Engineer: The target is a bacterial DinB-like domain-containing protein.

Target sequence: MRARARKLERHLLVSGTVRRRLARTALSIDKVLALLAQTPPRLAALTAGLTTAQLHAAPQHSEWSANDVLAHLRACADVWGCCIARMIAENHPTLRAVNPRTWIRKTDYLELDFQSSLGSFAAQRADLMAVLKPLPQDGWSRSATVTGAGTVLERTVHSYAQWLALHERPHVKQVGRIVSRAHA

Starting minibinder: ELSERLRRLLEAVAREFGGDAERVIRRYERWAERNGIDLRNRRAQYFIAAAFFRARSRRLFLLFRRLRRR

Here is the predicted structure of the unmutated complex.
Amino acid sequence: MRARARKLERHLLVSGTVRRRLARTALSIDKVLALLAQTPPRLAALTAGLTTAQLHAAPQHSEWSANDVLAHLRACADVWGCCIARMIAENHPTLRAVNPRTWIRKTDYLELDFQSSLGSFAAQRADLMAVLKPLPQDGWSRSATVTGAGTVLERTVHSYAQWLALHERPHVKQVGRIVSRAHA
Amino acid sequence: ELSERLRRLLEAVAREFGGDAERVIRRYERWAERNGIDLRNRRAQYFIAAAFFRARSRRLFLLFRRLRRR
Repeated sequence: MRARARKLERHLLVSGTVRRRLARTALSIDKVLALLAQTPPRLAALTAGLTTAQLHAAPQHSEWSANDVLAHLRACADVWGCCIARMIAENHPTLRAVNPRTWIRKTDYLELDFQSSLGSFAAQRADLMAVLKPLPQDGWSRSATVTGAGTVLERTVHSYAQWLALHERPHVKQVGRIVSRAHA
Repeated sequence: ELSERLRRLLEAVAREFGGDAERVIRRYERWAERNGIDLRNRRAQYFIAAAFFRARSRRLFLLFRRLRRR
């Protein structure tokens, strides 16, 4: 009971507030694309001129470094990007929900050099954009059944792309706060 | 048709896990064609290949990500 409640709670907390926002206000396809394109250059601008030591240092013991936030962003892009790819490539697939915080532990992203890791993130984003930009409107409506999140959900390419875009915004602000504190 | 770079990447992934490179390539091509994906777009090939590997093995997906960078 407790393990299931914590898993559901973590999933809902990650997506809960944004889920309610997505249900109330769907962004246009053009707006979603614009937001997705902005994340890599915004991160690059915030971190320009910082040393590896500054980018990898946590401000306090319990807080994320800029590199930890980037690793999390890469893990999210892996998980939700693959959902998008499957909905485009398959007809109404069933997708199992994957928690990006569980996924990140199976990667080496936390250990990578920040600048190299940012380059990989930017390339990953460019690959996604190359698929989404020419995608016709009926492609954005392609859907999947999502399981493993407590409730069986129906999702679309549009909803996942919007979720990914909106999820990244507070993390970009988080990087801004982290690097401001490193500016000592 | 697959780009040379993606073909070499699929072959490298297959060798790492002791698999048959041609079988992996044919499975990827059939999977993409079944869903009408334009394989002439190099970035689309990489994006779709990531999902192909993710559906089969987390270790294959991570290897693909690592090798994608050169």

Every structure and binding outcome here is a computed prediction, not a laboratory measurement.

What does F47→R do in the binder?

Analyst: Predicted binding is much weaker than for the starting design. F47, on binder helix 3, rests against the target's I84, A85, D127, L128 and V131, whereas the mutant has no reliable placement. Arginine could in principle pair with D127, but this patch is mostly nonpolar, and burying a charge there is probably costly.

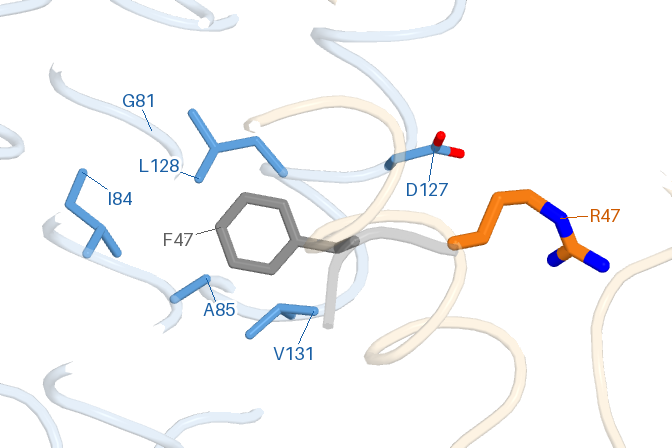
F47→R overlaid on the earlier pose, with the old side chain gray, the new one orange, and target residues including I84, A85, D127 and L128 blue. In every panel, a dashed line is a polar contact in that particular model; a bond that most other predictions lack is treated as absent in the text.

Engineer: What about A50→Y, on the same helix?

Analyst: It scores below the starting design. The binder's A50 only grazes target C82, and with tyrosine the binding arrangement becomes uncertain. The large ring may not fit, but the contacts don't establish a cause.

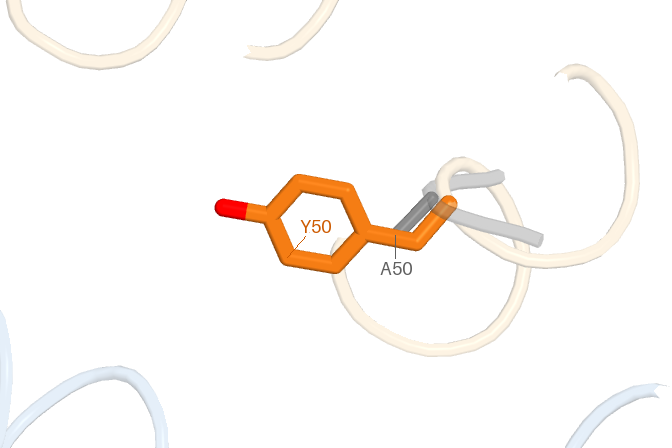
A50→Y, with no target residue near enough to be drawn.

Engineer: How does R43→L fare?

Analyst: It comes out behind the start in the prediction. R43, also on binder helix 3, forms a salt bridge with target D127 and lies against A126 and A130. The mutant cannot be placed with confidence. Leucine has no charge to offer the aspartate, which plausibly explains the loss.

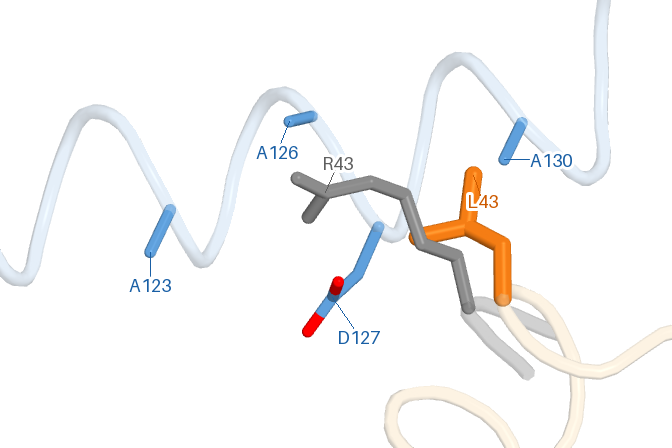
R43→L overlaid on the earlier pose, beside target A123, A126, D127 and A130.

Engineer: And F47→N?

Analyst: The modelled interaction gets much weaker, so the starting design remains the running best. No dependable pose emerges. Asparagine is small and polar, and is unlikely to cover the target patch around I84 and L128 as phenylalanine does. Since both a charged and a neutral replacement lose, the missing nonpolar ring is a likely common cause.

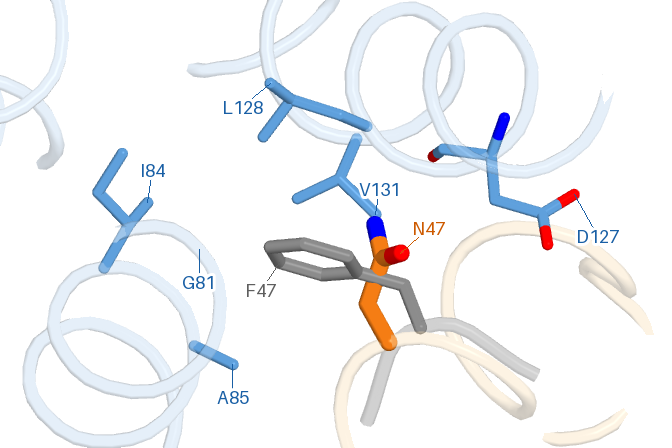
F47→N overlaid on the earlier pose, among target I84, A85, D127, L128 and V131.

Engineer: What happens with A44→L + R58→A?

Analyst: This mutant scores far above the start and becomes the running best. On binder helix 4, R58 touches target W103 but also sits near the like charge of K106. Alanine keeps the W103 contact and presumably relieves the repulsion. On helix 3, A44 just brushes target V131, while leucine lightly reaches I88 too.

Nearby contacts shift as well. Binder I48 gains target A89, and binder L62 trades W103 for Y109, while R43 and F47 stop packing against target A126 and D127, respectively. The replacements arrive together, so neither can take the credit alone.

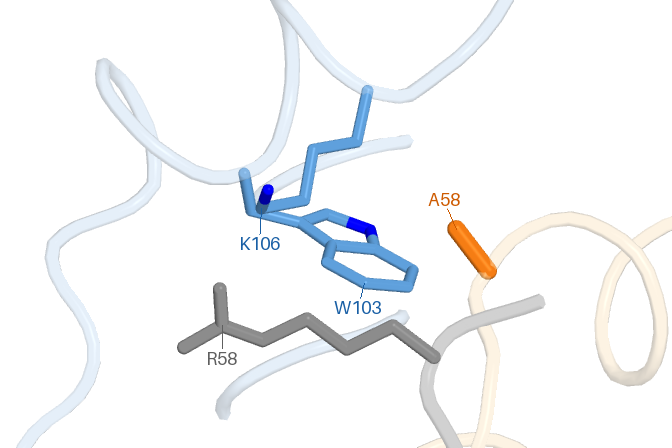
R58→A, with target W103 and K106.

Engineer: With those carried forward, what does F61→Y + L62→Y do?

Analyst: The predicted effect is strongly negative. Both sit on binder helix 4. Y61 keeps phenylalanine's contacts with target D78 and W103 and adds a hydrogen bond to D78. Y62 still meets target Y109 but loses leucine's contact with T107. The bulkier ring may fit poorly at 62, though this pair cannot separate the two effects.

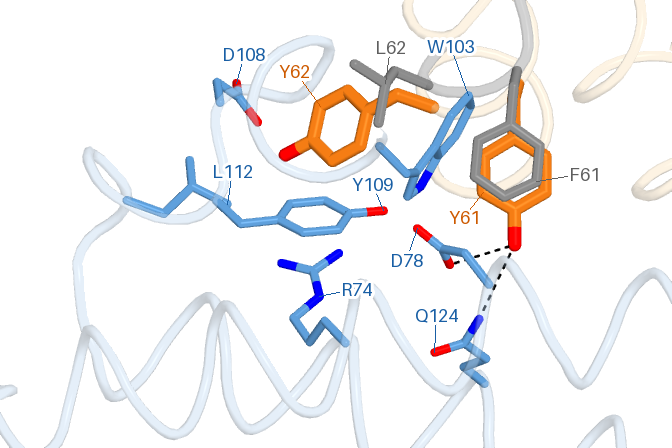
F61→Y + L62→Y, with target residues including D78, W103, Y109 and Q124.

Engineer: How about A51→Q?

Analyst: It falls far behind the running best in the prediction. A51, on binder helix 3, sits against target C82. Glutamine keeps that contact and extends to R86, but binder F47 loses target I84. The longer, polar side chain may disturb the neighboring packing by more than its extra reach is worth.

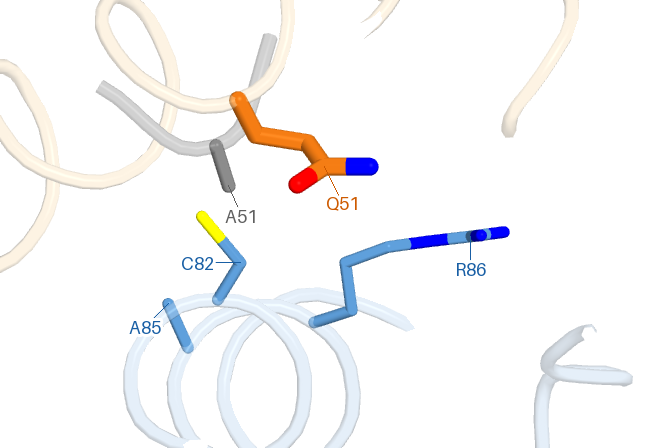
A51→Q, beside target C82, A85 and R86.

Engineer: What does A58→S give?

Analyst: Much weaker predicted binding. Like alanine, the binder's serine touches target W103, and it also meets K106. Those contacts don't explain so large a drop. One possibility is that the hydroxyl sheds water beside the tryptophan without gaining a hydrogen bond; another is that serine supports the helix less well.

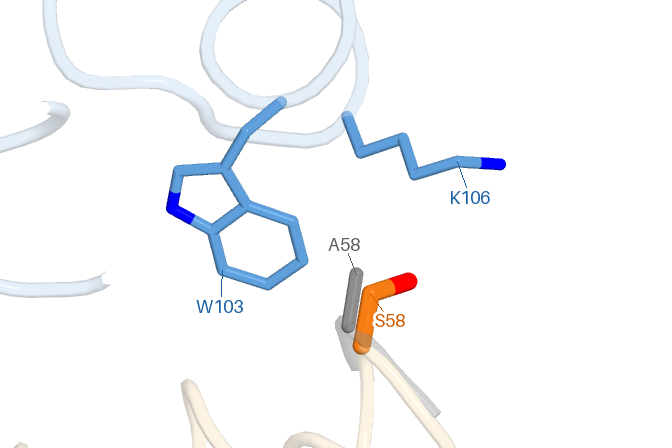
A58→S, beside target W103 and K106.

Engineer: And R43→W + F61→N?

Analyst: That mutant scores far below the running best, in which binder R43 lies against target A130 and binder F61 against D78 and W103. After the replacements, the binder's position is unresolved. Exchanging a charge for a bulky ring at 43 could hurt, as could removing the aromatic surface at 61.

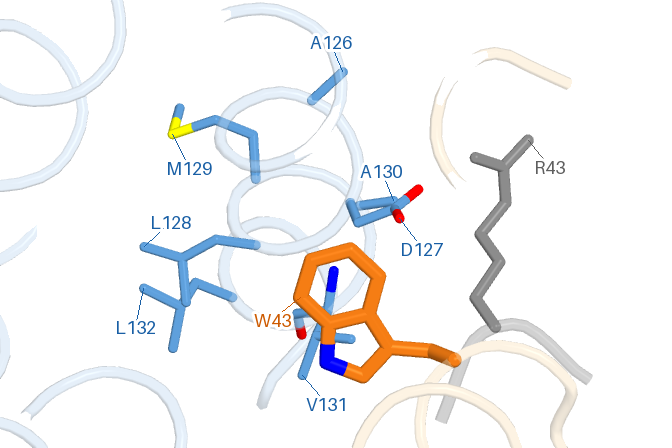
R43→W overlaid on the earlier pose, near target residues including A126, D127, A130 and V131.

Engineer: What is the effect of I37→A, in a binder loop?

Analyst: The modelled interaction gets stronger, and the replacement joins the running best. I37 touches target A89, whereas alanine makes no lasting contact with the target. Meanwhile, binder W31 gains a hydrogen bond to the backbone of A89, and binder L44 settles against target V131. Trimming the loop residue may let these neighbors seat themselves better.

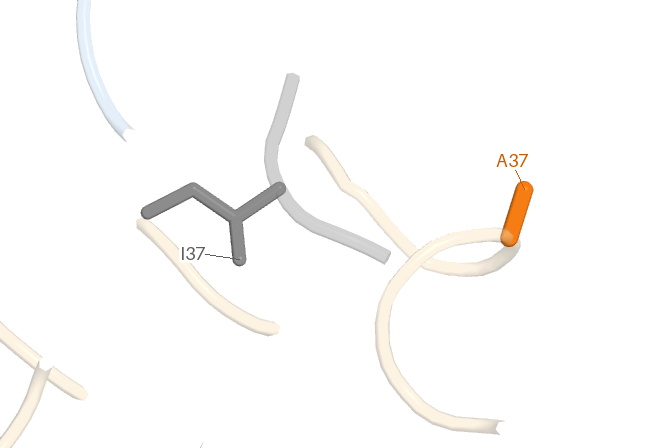
I37→A, with the old binder overlaid on the new pose and no target residue near enough to be drawn.

Engineer: From there, how does L62→Q + R65→Y do?

Analyst: Predicted binding is far weaker. On binder helix 4, Q62 retains leucine's contacts with target T107 and Y109, and Y65 retains arginine's with Q124. Elsewhere, binder L44 loses target I88. The partners change little, so the cause may be chemical: position 62 becomes polar, and position 65 loses its positive charge.

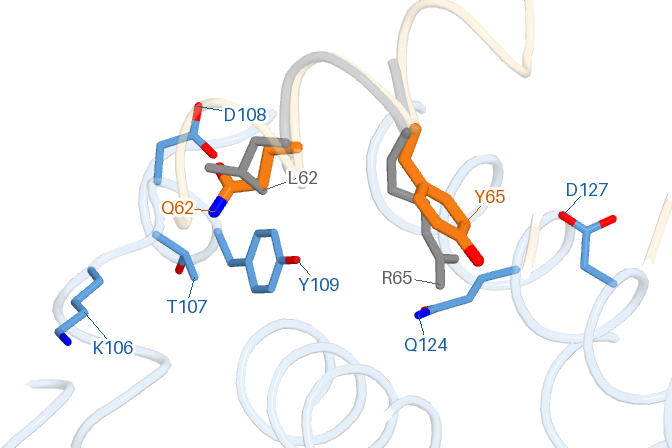
L62→Q + R65→Y, with target residues including T107, Y109, Q124 and D127.

Engineer: What about R65→Y by itself?

Analyst: It also scores far below the running best. The binder's tyrosine stays against target Q124 and even adds a hydrogen bond to D127. With the acidic D78 and D127 on this face of the target, a flexible, positive arginine may be worth more than a neutral ring with a hydrogen bond.

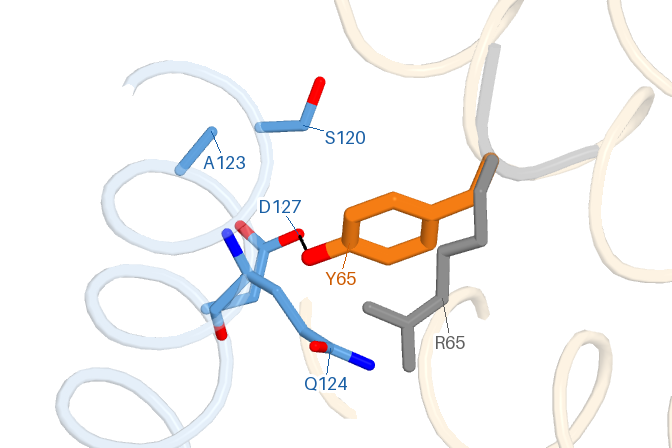
R65→Y, beside target S120, A123, Q124 and D127.

Engineer: How does R54→L + L62→Q compare?

Analyst: It comes out far behind in the prediction. In the running best, R54 on helix 3 contacts target C82 and W103, while L62 contacts target T107 and Y109. The mutant yields no trustworthy arrangement, so its contacts cannot show which replacement is responsible.

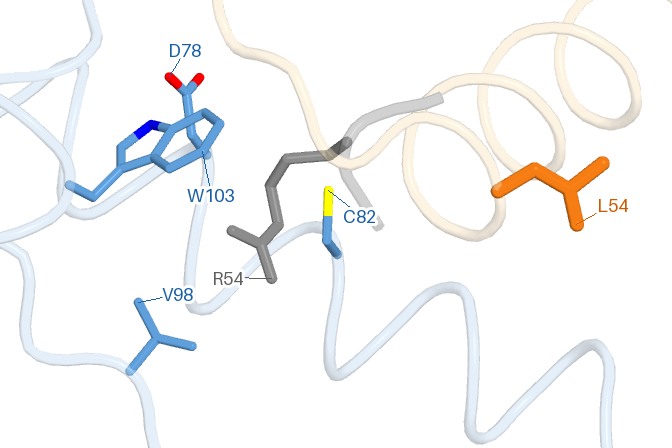
R54→L overlaid on the earlier pose, near target D78, C82, V98 and W103.

Engineer: And R54→L + F61→Y?

Analyst: The predicted effect is positive, and both replacements enter the running best. Binder L54 keeps target W103 and exchanges C82 for D78. Binder Y61 preserves the ring's packing against D78 and W103 while adding hydrogen bonds to target D78 and Q124. Leucine plausibly suits the tryptophan's nonpolar surface, and tyrosine adds a hydroxyl where polar partners are available.

Elsewhere, binder W31 gains target E90 but loses its backbone hydrogen bond to A89, binder L44 gains A85, and binder F47 trades I84 for D127. Each replacement has also appeared in a losing pair that altered L62, which casts suspicion on those L62 changes, although neither is isolated as the source of this gain.

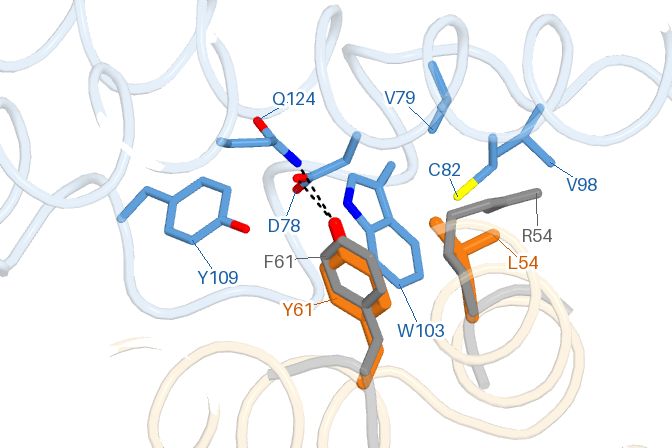
R54→L + F61→Y, with target residues including D78, C82, W103 and Q124.

Engineer: What does R65→Y + R69→A do on that background?

Analyst: The modelled interaction gets far weaker. On binder helix 4, Y65 only skims target Q124, where arginine rests against it, and A69 gives up arginine's contacts with target S120 and A123. Binder L54 gains target C82, but L44 and I48 lose target A85 and R86, respectively. Lost reach and positive charge may both matter. Since R65→Y already loses alone on an earlier background, the share due to R69→A is unclear.

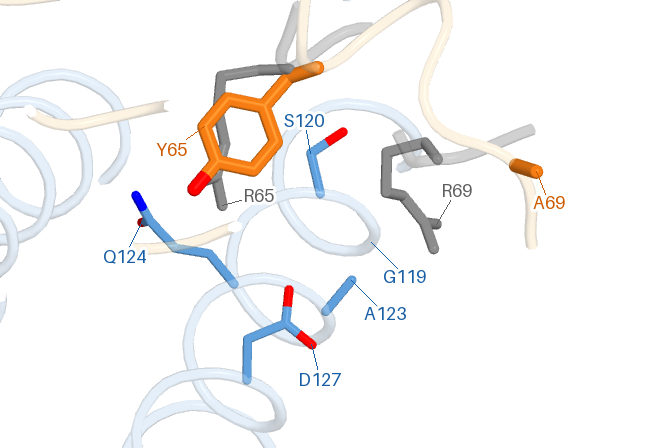
R65→Y + R69→A, with target G119, S120, A123, Q124 and D127.

Engineer: What about N41→L + F47→I?

Analyst: This mutant scores far below the running best, and its placement is uncertain. N41, in a binder loop, hydrogen bonds to the backbone of target A130, which a leucine side chain cannot do. Binder F47 covers target G81, A85, D127 and L128. Isoleucine is nonpolar too, but its shorter, branched shape may not substitute for a flat ring. Either replacement could account for the drop.

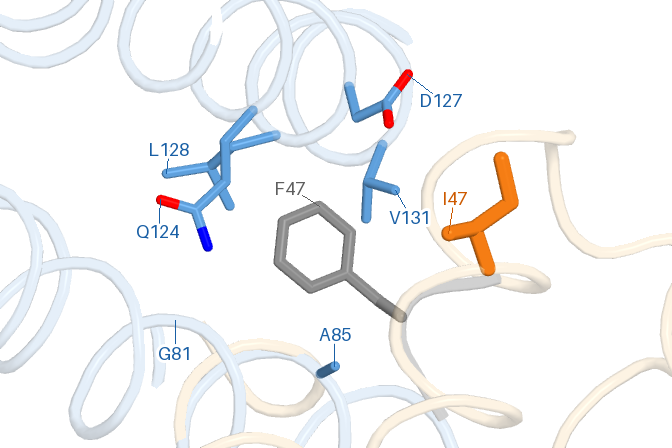
F47→I overlaid on the earlier pose, among target residues including G81, A85, D127 and L128.

Engineer: How does L62→Q do alone?

Analyst: Predicted binding is much weaker. The binder's glutamine keeps leucine's contacts with target T107 and Y109 and adds a hydrogen bond to Y109. That bond apparently fails to repay the cost of putting a polar amide where leucine provides nonpolar packing. This replacement could therefore explain much of the loss in the earlier pairs containing it.

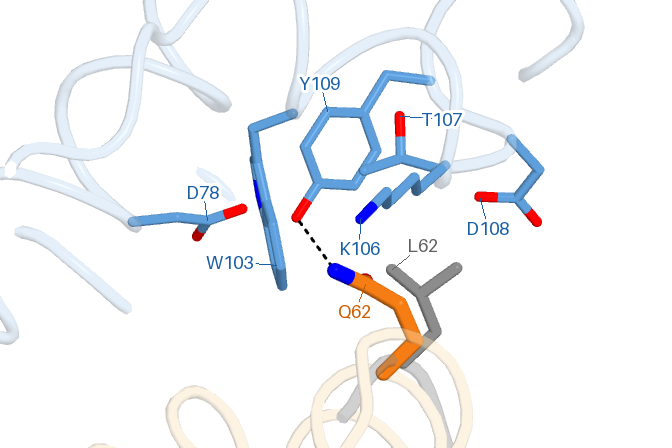
L62→Q, with target residues including W103, T107, D108 and Y109.

Engineer: Which design is best overall?

Analyst: The one carrying I37→A + A44→L + R54→L + R58→A + F61→Y. It scores far above the starting design, and its interface is predicted with confidence.

Its sequence is: ELSERLRRLLEAVAREFGGDAERVIRRYERWAERNGADLRNRRLQYFIAAAFFLARSARLYLLFRRLRRR

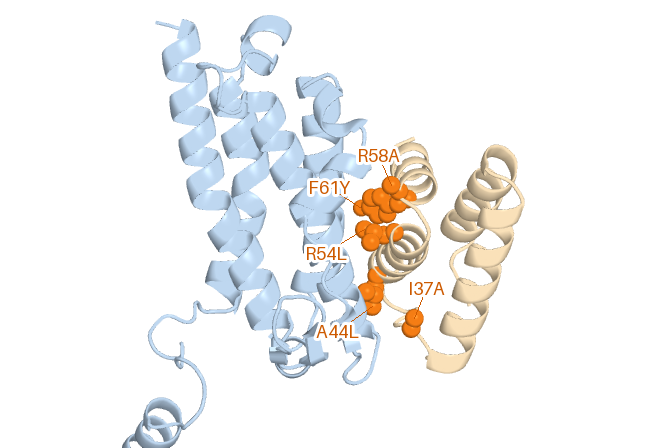
The whole final complex, with the target pale blue, the binder pale orange, and side chains that differ from the start as orange spheres.

Engineer: What does this target want from a binder?

Analyst: The predictions favor a largely nonpolar face on binder helix 3. Phenylalanine at 47 covers the target patch around A85 and L128, supported by L44 against target I88 and V131 and by I48 against target A85, R86 and A89. Small alanines are preferred at binder position 51, facing target C82, and at loop position 37.

Around target W103, the favored binder combination is leucine at 54, alanine at 58 and tyrosine at 61, whose hydroxyl can reach target D78 and Q124. Beside them, leucine at 62 suits target T107 and Y109. Polar contacts complete the modelled interface: binder R43 and R68 form salt bridges with target D127, binder R65 and R69 lie along target Q124 and S120, respectively, and binder N41 bonds to the backbone of target A130.

In the binder, the predictions argue against polar replacements at 47 and 62, glutamine at 51, serine at 58, tyrosine at 50, and giving up the arginines at 43 or 65. They also caution against choosing a side chain just for an added hydrogen bond, since at both 62 and 65 one comes with much weaker predicted binding.